Interviewer: The target is a DUF721 domain-containing protein from Bacteroidota: MRKSNTENIGNLLQDFVRILNIDEKLKETKIISAWEKLVGKRISKATSNIYIRNHILYVHVSSSIVRQELSMVKEDLLMRLNTEQAEGLLDKIVIK

The starting antibody Fv, numbered sequentially along each chain, is: VH: QVQLVQSGAEVKKPGASVKVSCKASGYTLTDGLLHWVRQAPGQGLEYMGWIFPYNGLTNYAQKFQGRVTMTRDTSISTVYMEVRRLRSDDTAVYYCATLAEDFDVWGQGTLVTVSS VL: DIVMTQSPSSLSASVGDRVTITCRASQNDSDDLHWYQHEPGKAPKLLIYAASNLAGGVTSRFSGSGSGTDFTLTISTLQPEDFATYYCLQFHGSTITFGGGTKVDIK

A model of the two together, with the target as the first chain:
Amino acid sequence: MRKSNTENIGNLLQDFVRILNIDEKLKETKIISAWEKLVGKRISKATSNIYIRNHILYVHVSSSIVRQELSMVKEDLLMRLNTEQAEGLLDKIVIK
Amino acid sequence: QVQLVQSGAEVKKPGASVKVSCKASGYTLTDGLLHWVRQAPGQGLEYMGWIFPYNGLTNYAQKFQGRVTMTRDTSISTVYMEVRRLRSDDTAVYYCATLAEDFDVWGQGTLVTVSS
Amino acid sequence: DIVMTQSPSSLSASVGDRVTITCRASQNDSDDLHWYQHEPGKAPKLLIYAASNLAGGVTSRFSGSGSGTDFTLTISTLQPEDFATYYCLQFHGSTITFGGGTKVDIK
């Protein structure tokens, strides 16, 4: 075991950073897996890809009408995701 | 089978209100928006607005602001559309519809007749 | 205010004719323009979505084209069941607009 106070503090800070990064990724995974429950089976079947980048949820849909419907309600969906799953992680939803 | 079943025809006097129901079966009502469209005799289709039954959010076309209310009861898979202060030019067939390419379902229509 | 202008408002045609109906949007929002068929006494039915895609169960006699503000519905060989009124529809932000309709009658 290393006994240097400087090495111990450095290692603790690195572990803390790793834990914070893992926690953020777990929240992102929860948001993505909650998509089906949030929008229902029909919209989930029309969702071809979903991911988070730079605090933006990107949702790709294969249906033009579903894309327009989601665009109509996306602000309420954002609030719901941030309240239930994201805890303020998301800044925006982009429907493509 | 997937369907939207609407309440029956109604006859109302000017100034009254009408509430039309739209019950979903064969799919989950909260899966997307439900739209209301009407057609007056000899006229084209007129868009009225939408409800998102998952959260109750609504949006009404400007012509209907202040006179139309849409609500839902998800426990019985039903949406309601109410028009208040009816006028004779509100006589129309009222439809609920999904308006979705992968899921184009329309109610059978509800004739509302407004006559003195 | 978004306006969808359909032309013509009505037309007379014979079985076997090629029919072309146009829809012009007052603003260039997207290619998310849709075509509906409405037979009297029935609910409307989706024909074409996103300007050019055939809806499920719709015969290939129907086709759509166009982009931006100008869109076209074509019936290649008119059949007796095609005599109906046709509407374009477009999404605009939080609302939807129908065109005024085009009635296709027997000549």

Designer: Every structure and change in binding described here is predicted, not measured.

Interviewer: Could the replacement VL D32Y boost predicted binding to the target?

Designer: Yes, it likely boosts it greatly, and this becomes the current lead. In CDR-L1, the aspartate forms a salt bridge with target R67 and a hydrogen bond with Q68. Tyrosine gives up both but still lies against Q68. The pose shifts, bringing VH F52 onto target V39 and I43 and VH H35 onto M72, while VH N55 loses its bond to D76. The new hydrophobic packing may outweigh the lost polar contacts.

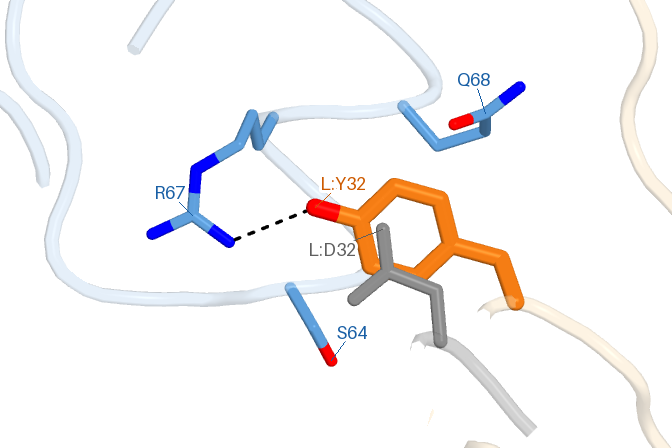
VL D32Y near target S64, R67 and Q68, with the old side chain gray, the new one orange and target residues blue. The close-ups each come from a single predicted structure, whose polar contacts are dashed; the description keeps to bonds found in a majority of the models.

Interviewer: With VH F52R and VL H34S, is modelled binding tightened or loosened?

Designer: Loosened, by the look of it. In CDR-H2, phenylalanine rests on target V39 and I43, whereas arginine only grazes V39 and V73, and the pose moves. A charge probably suits this greasy patch poorly. VL 34 makes no lasting contact either way, though it could contribute indirectly.

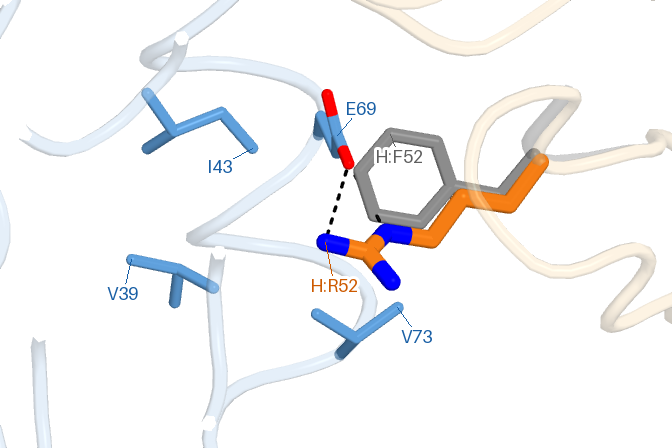
VH F52R near target V39, I43, E69 and V73, with the old binder laid onto the new pose.

Interviewer: Are VH F52V and VH F103Y together predicted to raise, lower or preserve binding?

Designer: They lower it sharply in the prediction, leaving no reliable pose. Valine is hydrophobic but may be too short to reach target V39 and I43 as the ring does. VH F103, in CDR-H3, has no stable target contact in the lead, but I cannot separate the two effects.

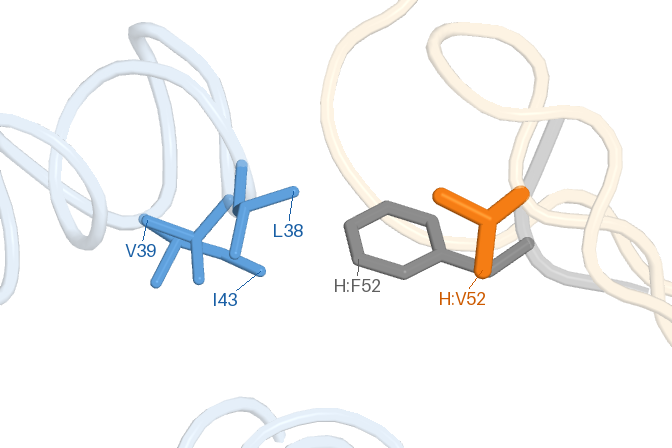
VH F52V near target L38, V39 and I43.

Interviewer: If VL Y32G and VL S94T were the only differences from the current lead, would predicted binding remain the same?

Designer: No, it is expected to decrease. Glycine has no side chain to lay against target Q68, which plausibly explains the loss, and VH H35 also leaves M72. At VL 94, in CDR-L3, serine and threonine alike only brush M72.

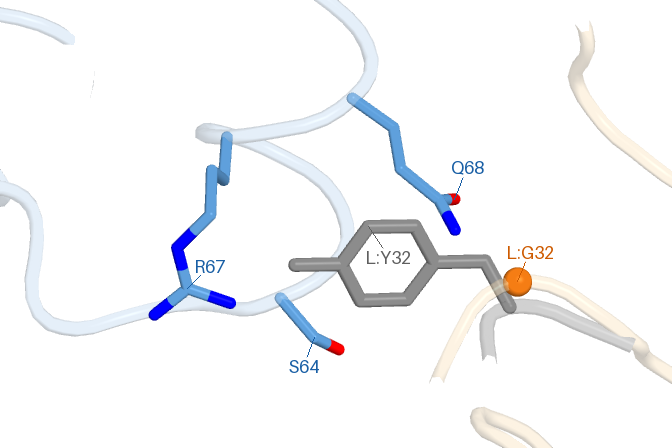
VL Y32G near target S64, R67 and Q68.

Interviewer: Relative to the current lead, would VH Y54E with VH N55Y be expected to raise or lower binding?

Designer: Lower it, most likely. In CDR-H2, VH Y54 hydrogen-bonds to the target's K37 backbone and covers L38, V39 and G40, but glutamate scarcely reaches K37. The new tyrosine at VH 55 keeps the bond to the L38 backbone and leans on L38 and R80. That apparently fails to compensate, especially as VH L33 and F52 lose packing on target V73 and V39.

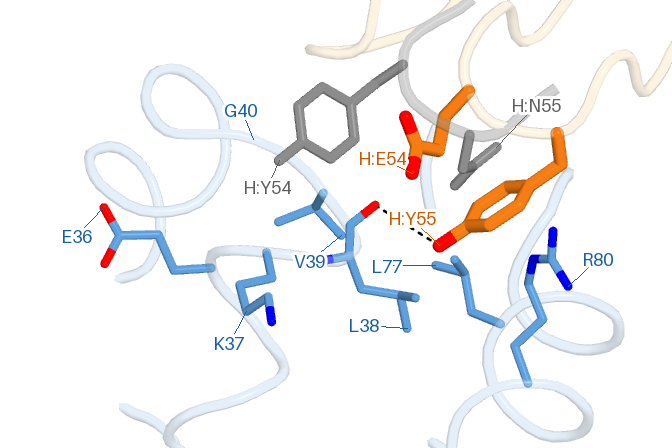
VH Y54E and N55Y near target K37, L38, V39, G40 and R80.

Interviewer: Could VH Y54N on its own strengthen computed binding?

Designer: No, it likely reduces it. Asparagine hydrogen-bonds to target R80 and the L38 backbone, and VH N55 regains D76. But the ring's packing disappears, as do the contacts of VH L33 with V73, H35 with M72 and F52 with I43. Here, added hydrogen bonds seem a poor trade for hydrophobic contact.

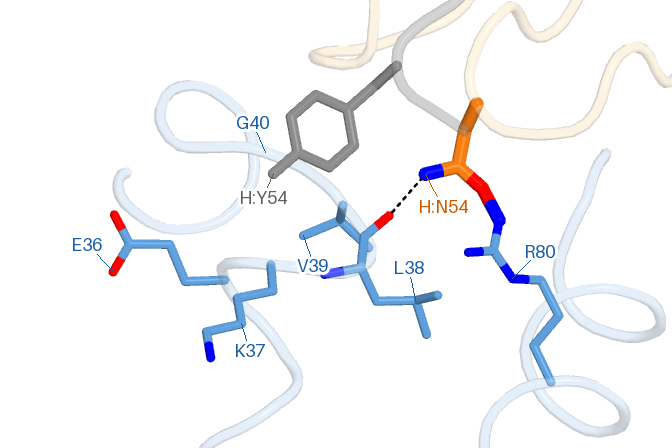
VH Y54N near target K37, L38, V39, G40 and R80.

Interviewer: Do VH D31E and VH L33K tighten or loosen modelled binding?

Designer: They loosen it greatly, by the look of it, and no dependable pose emerges. In the lead's CDR-H1, D31 rests against target R42, and L33 against E69, M72 and V73. Lysine might seem a partner for E69, but it would also put a charge beside methionine and valine. I suspect that cost, although the longer acid at VH 31 may contribute.

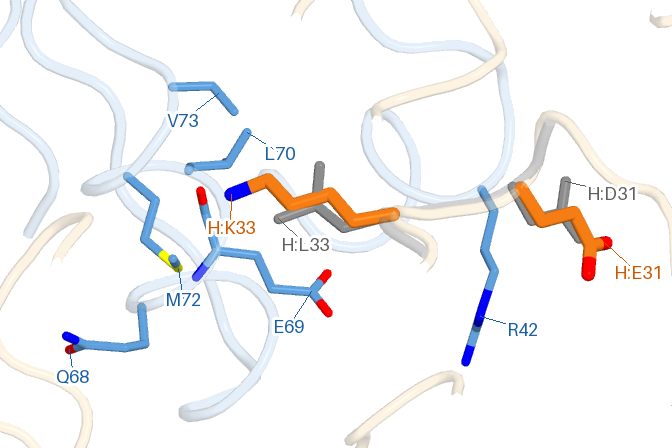
VH D31E and L33K near target R42, E69, M72 and V73, with the variant laid onto the earlier design's pose.

Interviewer: What about VH T98V with VL S30A: is predicted binding raised, lowered or preserved?

Designer: Lowered, according to the prediction. Each removes a hydroxyl, in CDR-H3 and CDR-L1 respectively, but neither position holds a contact with the target before or after. VH L57 even gains packing on target R80, so the contacts do not explain this result.

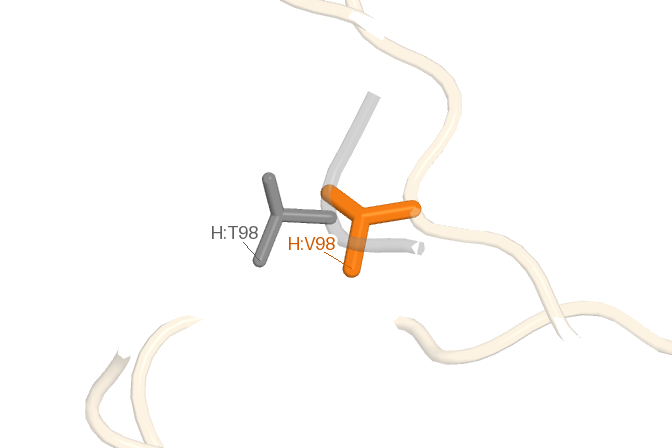
VH T98V, with no target residue close enough to draw.

Interviewer: Would computed binding stay the same with VH E101D and VL Y32D?

Designer: No, it would probably decrease. In CDR-H3, glutamate hydrogen-bonds to target S64, while the shorter aspartate nestles against S63, S64 and I65, bonding to S63 and the backbone of the other two. The restored VL aspartate bonds to Q68, without its original salt bridge to R67. Losing the tyrosine may outweigh these bonds, but this step cannot judge VH E101D alone.

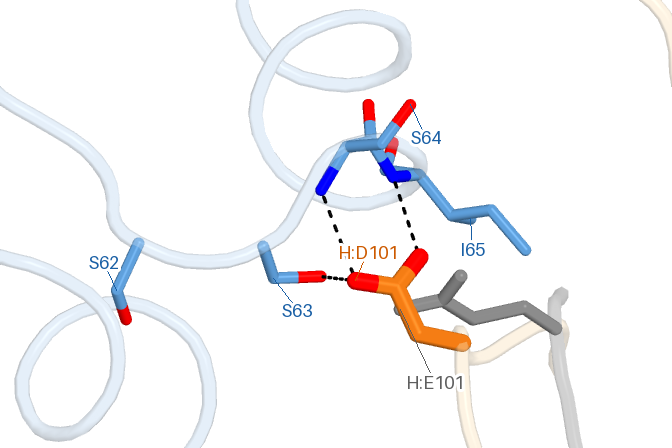
VH E101D near target S62, S63, S64 and I65.

Interviewer: Would VH L57H with VL F91V be expected to raise or lower binding?

Designer: Lower it steeply, most likely, with no trustworthy pose. In the lead, VH L57 of CDR-H2 lies against target D76 and L77, and VL F91 of CDR-L3 against Q68 and M72. Histidine makes the first site more polar and valine removes the ring from the second. Either could be responsible.

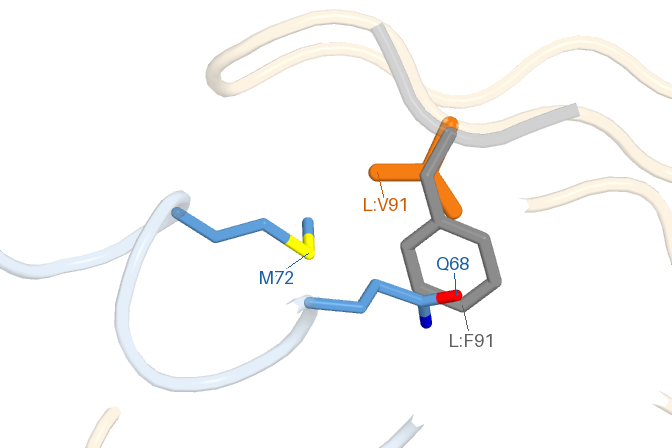
VL F91V near target Q68 and M72.

Interviewer: Could VL Y32Q improve predicted binding?

Designer: No, it likely weakens it. Glutamine hydrogen-bonds to target Q68 but loses the tyrosine's packing. Together with the aspartate and glycine variants, this suggests that a broad ring serves this position better than a polar partner for Q68.

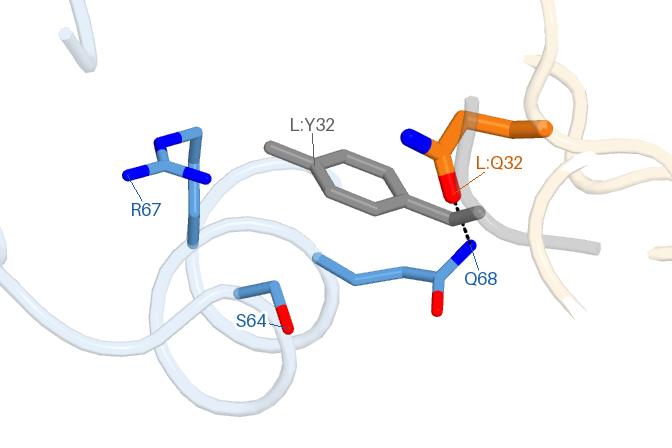
VL Y32Q near target S64, R67 and Q68.

Interviewer: With VH Y54N and VH N55A together, is modelled binding tightened or loosened?

Designer: Tightened, by the look of it, and this becomes the current lead. VH N54 gives up the tyrosine's packing but bonds to the backbone of target K37 and L38. VH 55 lets go of L38 and bonds to R80 through its own backbone. Since Y54N alone is unfavorable, alanine makes the difference in this pairing. Its small size may let the loop settle without sacrificing the nearby hydrophobic contacts.

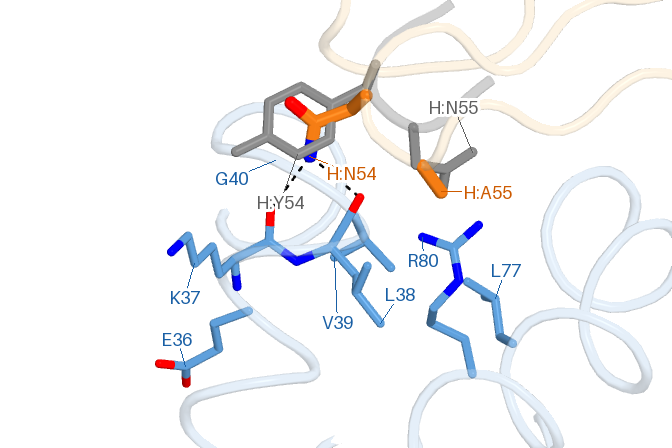
VH Y54N and N55A near target K37, L38, V39, G40 and R80.

Interviewer: Do VH L57V and VL G93S raise, lower or preserve computed binding?

Designer: They are predicted to lower it. Valine still touches target D76 but no longer reaches L77, and VH F52 loses V39 and I43. VL 93, in CDR-L3, only skims M72 as either residue. The shorter side chain at VH 57 is the likelier cause, though it is not isolated.

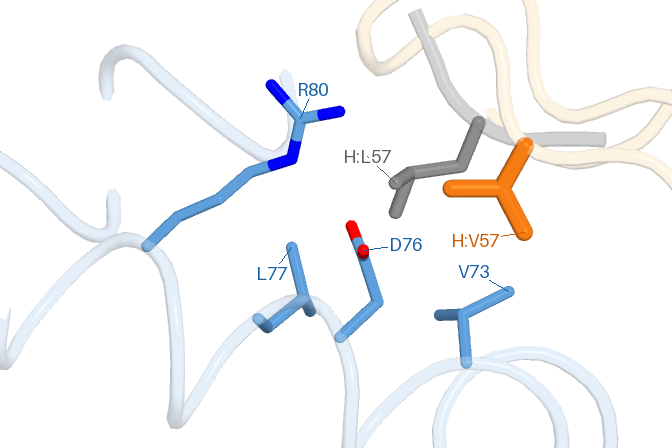
VH L57V near target V73, D76, L77 and R80.

Interviewer: If only VL F91H and VL I96M differed from the current lead, would predicted binding remain the same?

Designer: No, it is expected to increase, so this becomes the current lead. Both CDR-L3 positions keep their target partners: histidine lies against Q68 and M72, and methionine against M72. A more polar ring may suit Q68, and a flexible chain may fit M72 better, but the unchanged contacts do not reveal which replacement helps.

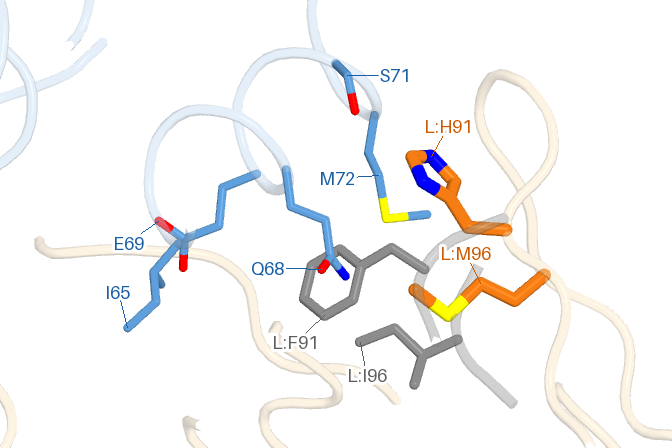
VL F91H and I96M near target Q68, E69, S71 and M72.

Interviewer: Against the current lead, would VH A55D be expected to raise or lower binding?

Designer: Lower it a great deal, most likely. Alanine's backbone bond to target R80 gives way to a salt bridge, but the aspartate also sits close to target D76. Repulsion between the acids may unseat the loop, as VH F52 loses V39 and I43 and VH L33 loses V73.

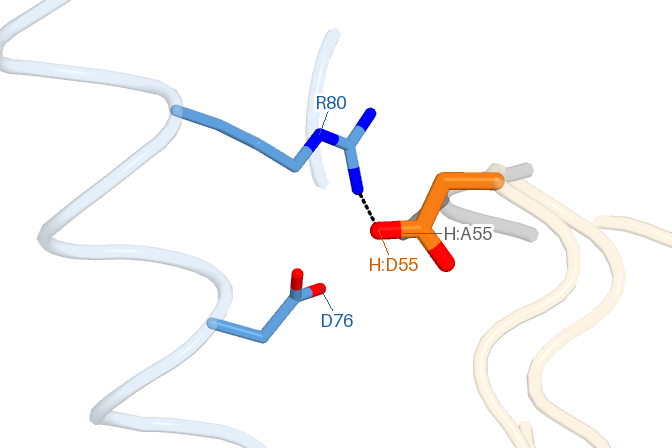
VH A55D near target D76 and R80, with the old binder laid onto the new pose.

Interviewer: Which design comes out best overall?

Designer: The one carrying VH Y54N and N55A with VL D32Y, F91H and I96M. It has a confident modelled interface and is predicted to bind far better than the start. Its sequence is: VH: QVQLVQSGAEVKKPGASVKVSCKASGYTLTDGLLHWVRQAPGQGLEYMGWIFPNAGLTNYAQKFQGRVTMTRDTSISTVYMEVRRLRSDDTAVYYCATLAEDFDVWGQGTLVTVSS VL: DIVMTQSPSSLSASVGDRVTITCRASQNDSDYLHWYQHEPGKAPKLLIYAASNLAGGVTSRFSGSGSGTDFTLTISTLQPEDFATYYCLQHHGSTMTFGGGTKVDIK

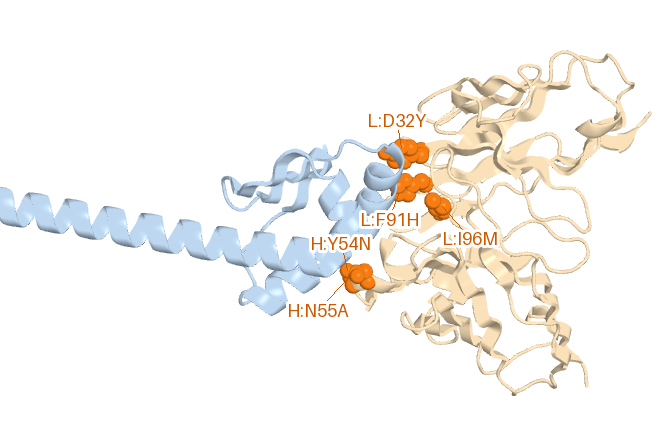
The final complex, with the target pale blue, the binder pale orange and side chains that differ from the start as orange spheres.

Interviewer: What does this target want from a binder?

Designer: The predictions favor hydrophobic cover for its helical surface: VH L33 and W50 on M72 and V73, an aromatic VH 52 on V39 and I43, and leucine at VH 57 reaching L77. Around target Q68 and M72, they favor tyrosine at VL 32 and histidine at VL 91 together with methionine at VL 96.

Polar contacts complete the modelled interface, with VH D31 at target R42, VH E101 at S64, and VH N54 at the K37 and L38 backbone, where it pays off when paired with alanine at VH 55.

The predictions disfavor an acid at VH 55, beside target D76, and losing the ring at VL 32. Less certainly, since those replacements come in pairs, they disfavor charges at VH 33 or 52 and shrinking VH 52, VH 57 or VL 91 to valine. A new hydrogen bond or salt bridge seldom appears to repay lost hydrophobic packing on this surface.